The target is a DeoR family transcriptional regulator from Streptomyces, possibly a single domain of it: MSAHRDRQNRLLDAIRTHGGTWNTSSVLDLYKLTDPGVVCRHTARRDLDVLHRTGHLTVINEPNNRHYELSVRHRAAA

The starting binder is a nanobody (VHH), numbered sequentially rather than by an antibody scheme: QVQLVESGGGLVQAGGSLRLSCAASGRSLSSYAMGWFRQAPGKEREFVAAIRWSNGRTYYADSVKGRFTISRDNAKNTVYLQMNSLKPEDTAVYYCAALFILYYGGGTIYLPVYWGQGTQVTVSS

Modelled complex:
Amino acid sequence: MSAHRDRQNRLLDAIRTHGGTWNTSSVLDLYKLTDPGVVCRHTARRDLDVLHRTGHLTVINEPNNRHYELSVRHRAAA
Amino acid sequence: QVQLVESGGGLVQAGGSLRLSCAASGRSLSSYAMGWFRQAPGKEREFVAAIRWSNGRTYYADSVKGRFTISRDNAKNTVYLQMNSLKPEDTAVYYCAALFILYYGGGTIYLPVYWGQGTQVTVSS
Repeated sequence: MSAHRDRQNRLLDAIRTHGGTWNTSSVLDLYKLTDPGVVCRHTARRDLDVLHRTGHLTVINEPNNRHYELSVRHRAAA
Repeated sequence: QVQLVESGGGLVQAGGSLRLSCAASGRSLSSYAMGWFRQAPGKEREFVAAIRWSNGRTYYADSVKGRFTISRDNAKNTVYLQMNSLKPEDTAVYYCAALFILYYGGGTIYLPVYWGQGTQVTVSS
């Protein structure tokens, strides 16, 4: 399993555990603690896009506030 | 960047009460928790309480359960720590933190990312 997939799986686990809405900045903050290697805003953005494209996250496209949350089947009260 | 500004520290008699506030600015807290850590002289910084922003779930250290209450005001991006039945052992610098709360192997892990400047709480006997 690639290093990119491992990081993306850790991100998904964190989102499942913590909940809430996530964007590039909050993912980067998480990575500073869990994946302190060579990570940048581009990596965080790409990882969120991968999780969205693979059906794990729903994207909310608001002006100047693109963010993600767990897909609908995981949000009973939404 | 998240900026944290604490207030409400001071001197109080044992058995008294004090309310700490921490105002956050910079960006949305929706993916974070907010909480408090404290450090007494000569000791390591220790977890006190946290609240998960997404759903308001609260977490407390055993030493403060039943005496301290953490709460939030979403509109003001502010977290509060109501400290009742204070003891001299509660004397410390209290730090507000933005953090992630994760679950590993049956345990809860607190991962602070941003810190406030700290506010002194002194409980006299």

The site spans target residues T17 to T34, where a loop from G19 to W22 links two helical stretches. H18, W22, L30 and L33 offer ring and aliphatic surfaces, and D29 a negative charge. All structures and outcomes here are computed predictions, not measurements. Each round changes the parent, the best design so far.

The first round, Y32N in CDR1, ranks far worse. The tyrosine lies against target S26 and D29 and hydrogen-bonds to D29, whereas the variant has no reliable predicted pose. Asparagine can donate hydrogen bonds but probably lacks the reach and surface needed.

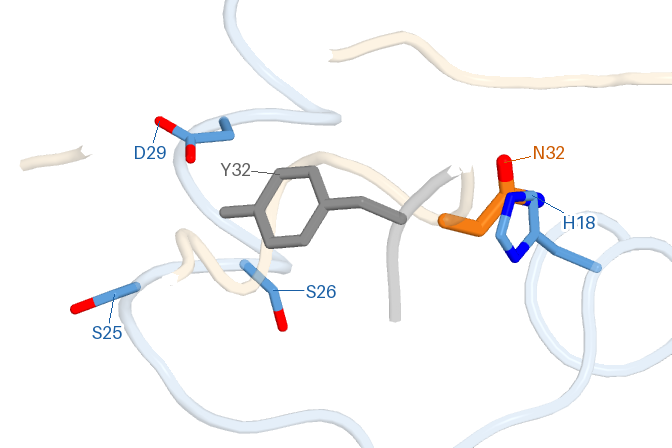
Y32N, laid onto the parent's pose, near target H18, S26 and D29, with the old side chain gray, the new one orange and target residues blue. Each close-up shows one of several predicted models, with close polar atoms joined by dashes; the discussion ignores those that don't recur across predictions.

F100D, in CDR3, is strongly disfavored by the calculation. The phenylalanine nestles among target H18, W22, D29 and L30, and with aspartate the binder cannot be placed with confidence. A carboxylate would be poorly suited to this largely nonpolar patch beside another acid.

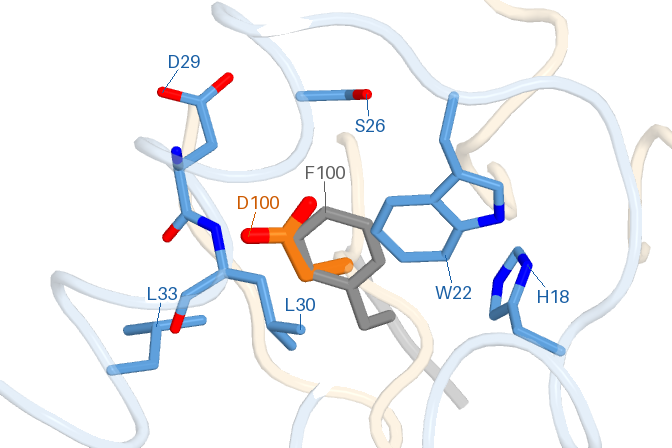
F100D, laid onto the parent's pose, among target H18, W22, D29 and L30.

Y32H ranks far worse, leaving no dependable pose. Histidine keeps a ring, but like asparagine it is shorter than tyrosine, suggesting that the position needs a hydroxyl held out to target D29.

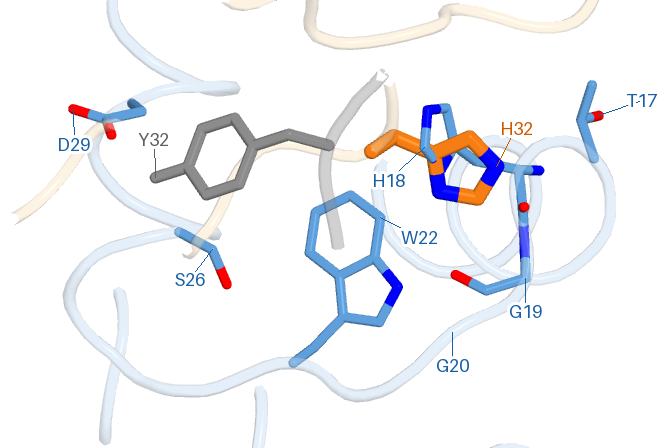
Y32H, laid onto the parent's pose, near target W22, S26 and D29.

The calculation favors L111P, in CDR3, which becomes the parent. Leucine rests against target L33, while proline only grazes it and binder Y110 takes up the contact. Binder S31 gains a hydrogen bond to the target's T21 backbone, and binder R52 loses one to the T17 backbone. Proline may help by stiffening the loop.

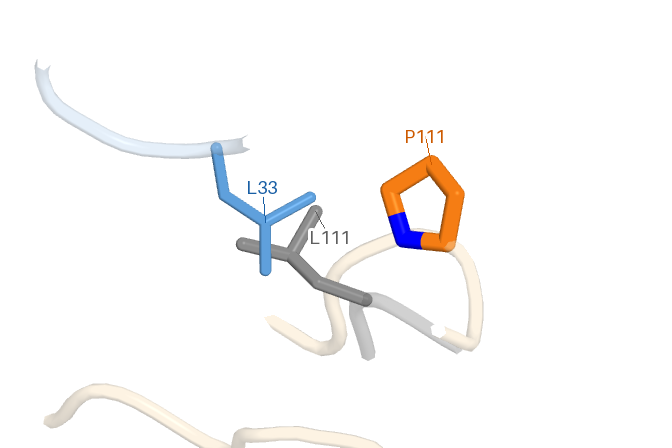
L111P beside target L33, with the old binder laid onto the new pose.

On this parent, F100Y ranks far worse. The phenylalanine now reaches target L33 as well, but the tyrosine variant yields no trustworthy pose, so contacts cannot explain the cost of the added hydroxyl.

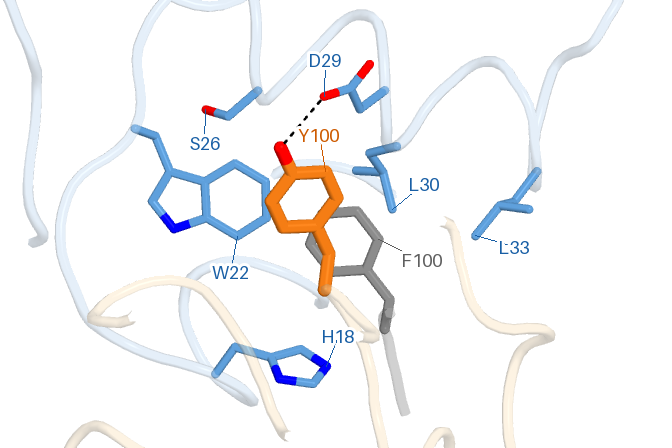
F100Y among target H18, W22, S26 and L30.

F100I ranks about level with the parent and is not kept. Isoleucine retains target W22, D29 and L30 and hydrogen-bonds to H18 through its backbone, while binder I101 covers target L30 and L33. Binder S30 loses a hydrogen bond to target T21. With a neighbor's help, an aliphatic side chain apparently can replace the ring.

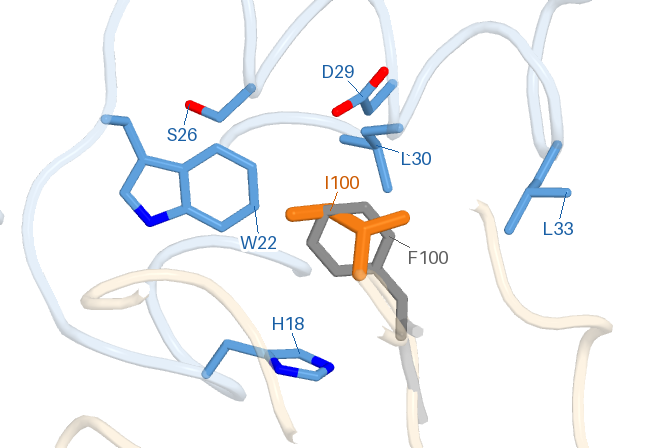
F100I among target W22, D29, L30 and L33.

S30F, in CDR1, is disfavored. The serine hydrogen-bonds to both the backbone and side chain of target T21, whereas phenylalanine merely brushes the stretch from H18 to T21. A small polar residue seems the better partner for this loop.

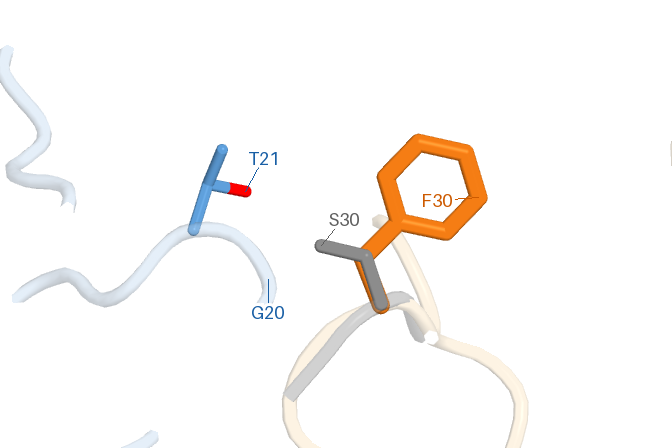
S30F beside target G20 and T21.

With L99N, in CDR3, the design ranks far worse and the pose becomes uncertain. The leucine hardly meets target H18, so direct contacts do not account for this. It may instead support the loop carrying binder F100.

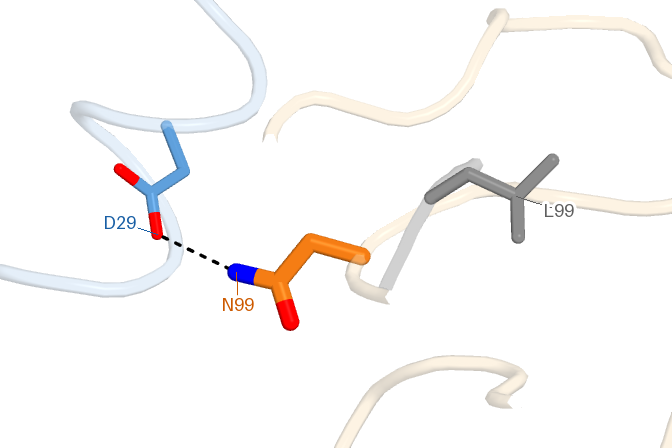
L99N with target D29.

R52I, in CDR2, is strongly favored and joins L111P in the parent. Arginine lies against target H18, and isoleucine against both T17 and H18. Binder I101 also closes onto H18, and binder P111 takes over target L33 from Y110, although binder S31 loses its bond to the T21 backbone. A compact hydrophobe plausibly suits this spot better than a long, flexible cation with no salt bridge to the target.

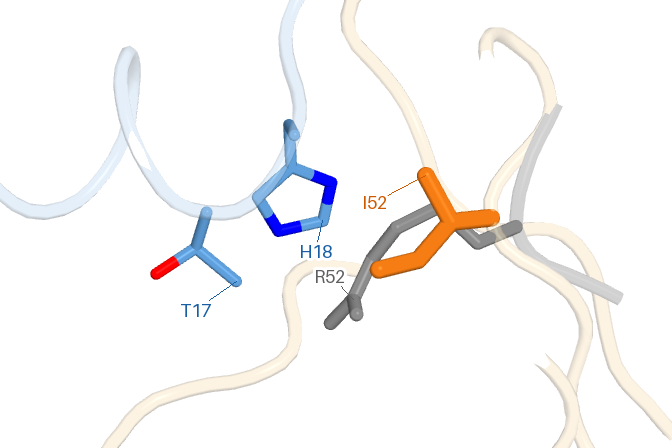
R52I against target T17 and H18.

F100W ranks far worse. Tryptophan meets the same target residues as phenylalanine, while binder V113 loses target L33 and binder S31 regains its bond to the T21 backbone. These shifts explain little, though the larger ring may crowd the patch.

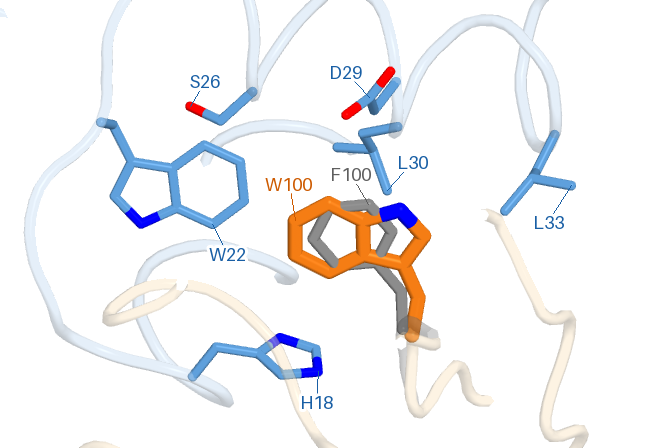
F100W among target H18, W22, L30 and L33.

The calculation strongly disfavors V113R, in CDR3. Valine touches target D29 and L33. Arginine forms a salt bridge with D29 but brings its charge close to target K32, and it gives up L33, as do binder F100 and P111. Repulsion and lost hydrophobic contact probably outweigh the ion pair.

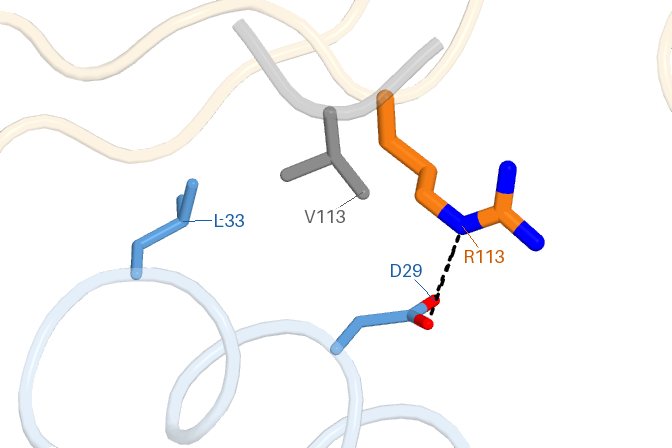
V113R beside target D29 and L33.

F100P ranks far worse, with no credible pose. Proline likely cannot span the surface from target H18 to L33 as phenylalanine does, and it constrains the backbone too.

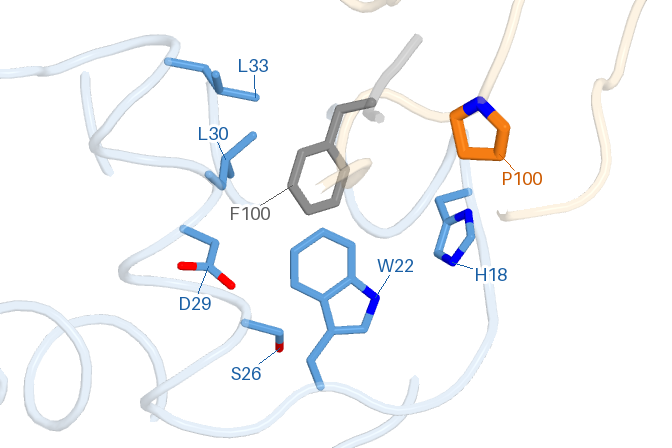
F100P among target H18, W22, L30 and L33.

F100Y, now on the parent carrying R52I, leaves the ranking essentially unchanged and is not adopted. Tyrosine keeps all of phenylalanine's partners and hydrogen-bonds to the backbone of target S26. The new bond may only repay the cost of burying a hydroxyl, and the contrast with the earlier F100Y round suggests that context matters.

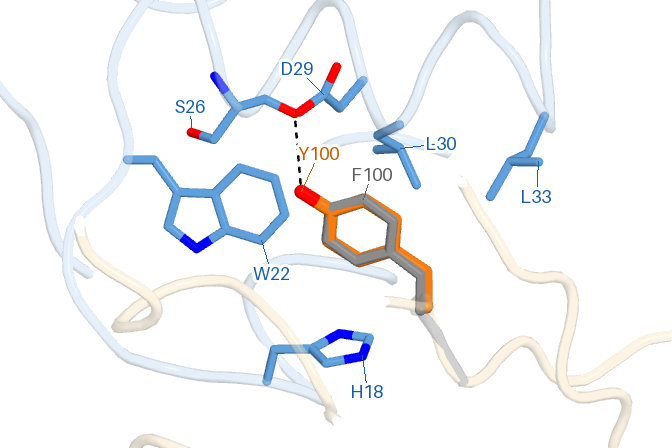
F100Y among target H18, W22, S26 and L30.

I52T is heavily disfavored. Threonine keeps target H18 but loses T17, while binder I101 leaves H18 and binder F100 leaves target L33. Binder S54 trades its hydrogen bond from the H18 backbone to that of G20, and binder N55 gains bonds to the T17 and H18 backbones. Since threonine is branched like isoleucine, nonpolar bulk seems to be what counts.

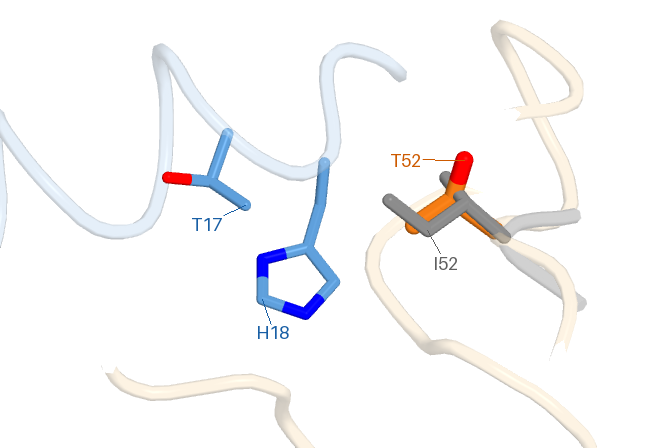
I52T against target T17 and H18.

A33T, in CDR1, ranks better and is carried forward. Alanine makes only glancing contact with target H18, whereas threonine hydrogen-bonds to it. A short polar partner for the imidazole appears to be worth more than the side-chain contact that binder I101 loses there.

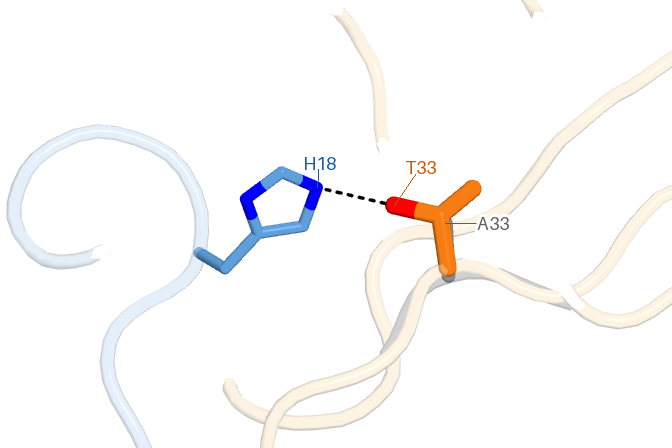
A33T beside target H18.

With A33T in the parent, F100Y ranks far worse. Tyrosine again bonds to the target's S26 backbone but now loses D29 and L33. Binder Y32 slips off target S26, P111 off L33 and L102 off T34, while new contacts form with target R10, A14 and G19. Accommodating the hydroxyl here seems to draw the binder away from the helix bearing L33.

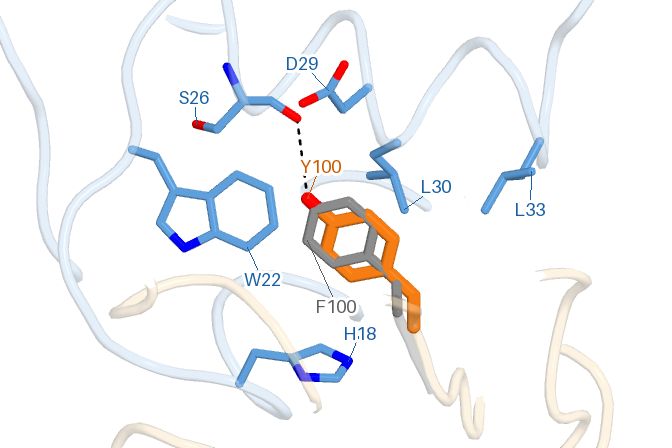
F100Y among target H18, S26, D29 and L33.

The best design is A33T+R52I+L111P, which ranks far better than the start and has a confidently predicted interface: QVQLVESGGGLVQAGGSLRLSCAASGRSLSSYTMGWFRQAPGKEREFVAAIIWSNGRTYYADSVKGRFTISRDNAKNTVYLQMNSLKPEDTAVYYCAALFILYYGGGTIYPPVYWGQGTQVTVSS

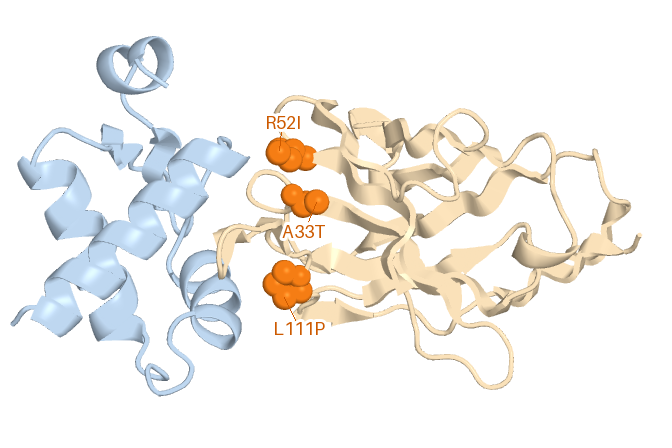
The final complex, with the target pale blue, the binder pale orange and side chains that differ from the start as orange spheres.

The predictions favor a binder that covers the target's nonpolar patch and places hydrogen bonds around its rim. Binder position 100 is central, with phenylalanine spanning target H18, W22, L30 and L33. Isoleucine holds level in the one parent tested, tyrosine is at best neutral, and aspartate, proline and tryptophan are disfavored. Target H18 is best served by isoleucine at binder position 52 and a hydrogen-bonding threonine at 33. Target D29 pairs with binder Y32, R27 and Y114, though only Y32 is tested, and target T21 prefers serine to phenylalanine at binder position 30. In CDR3, the calculation favors leucine at 99, proline at 111 and valine at 113. It argues against shortening binder Y32, putting polar residues at 52 or 99, and buying a salt bridge at the price of a positive charge near target K32 and lost contact with L33.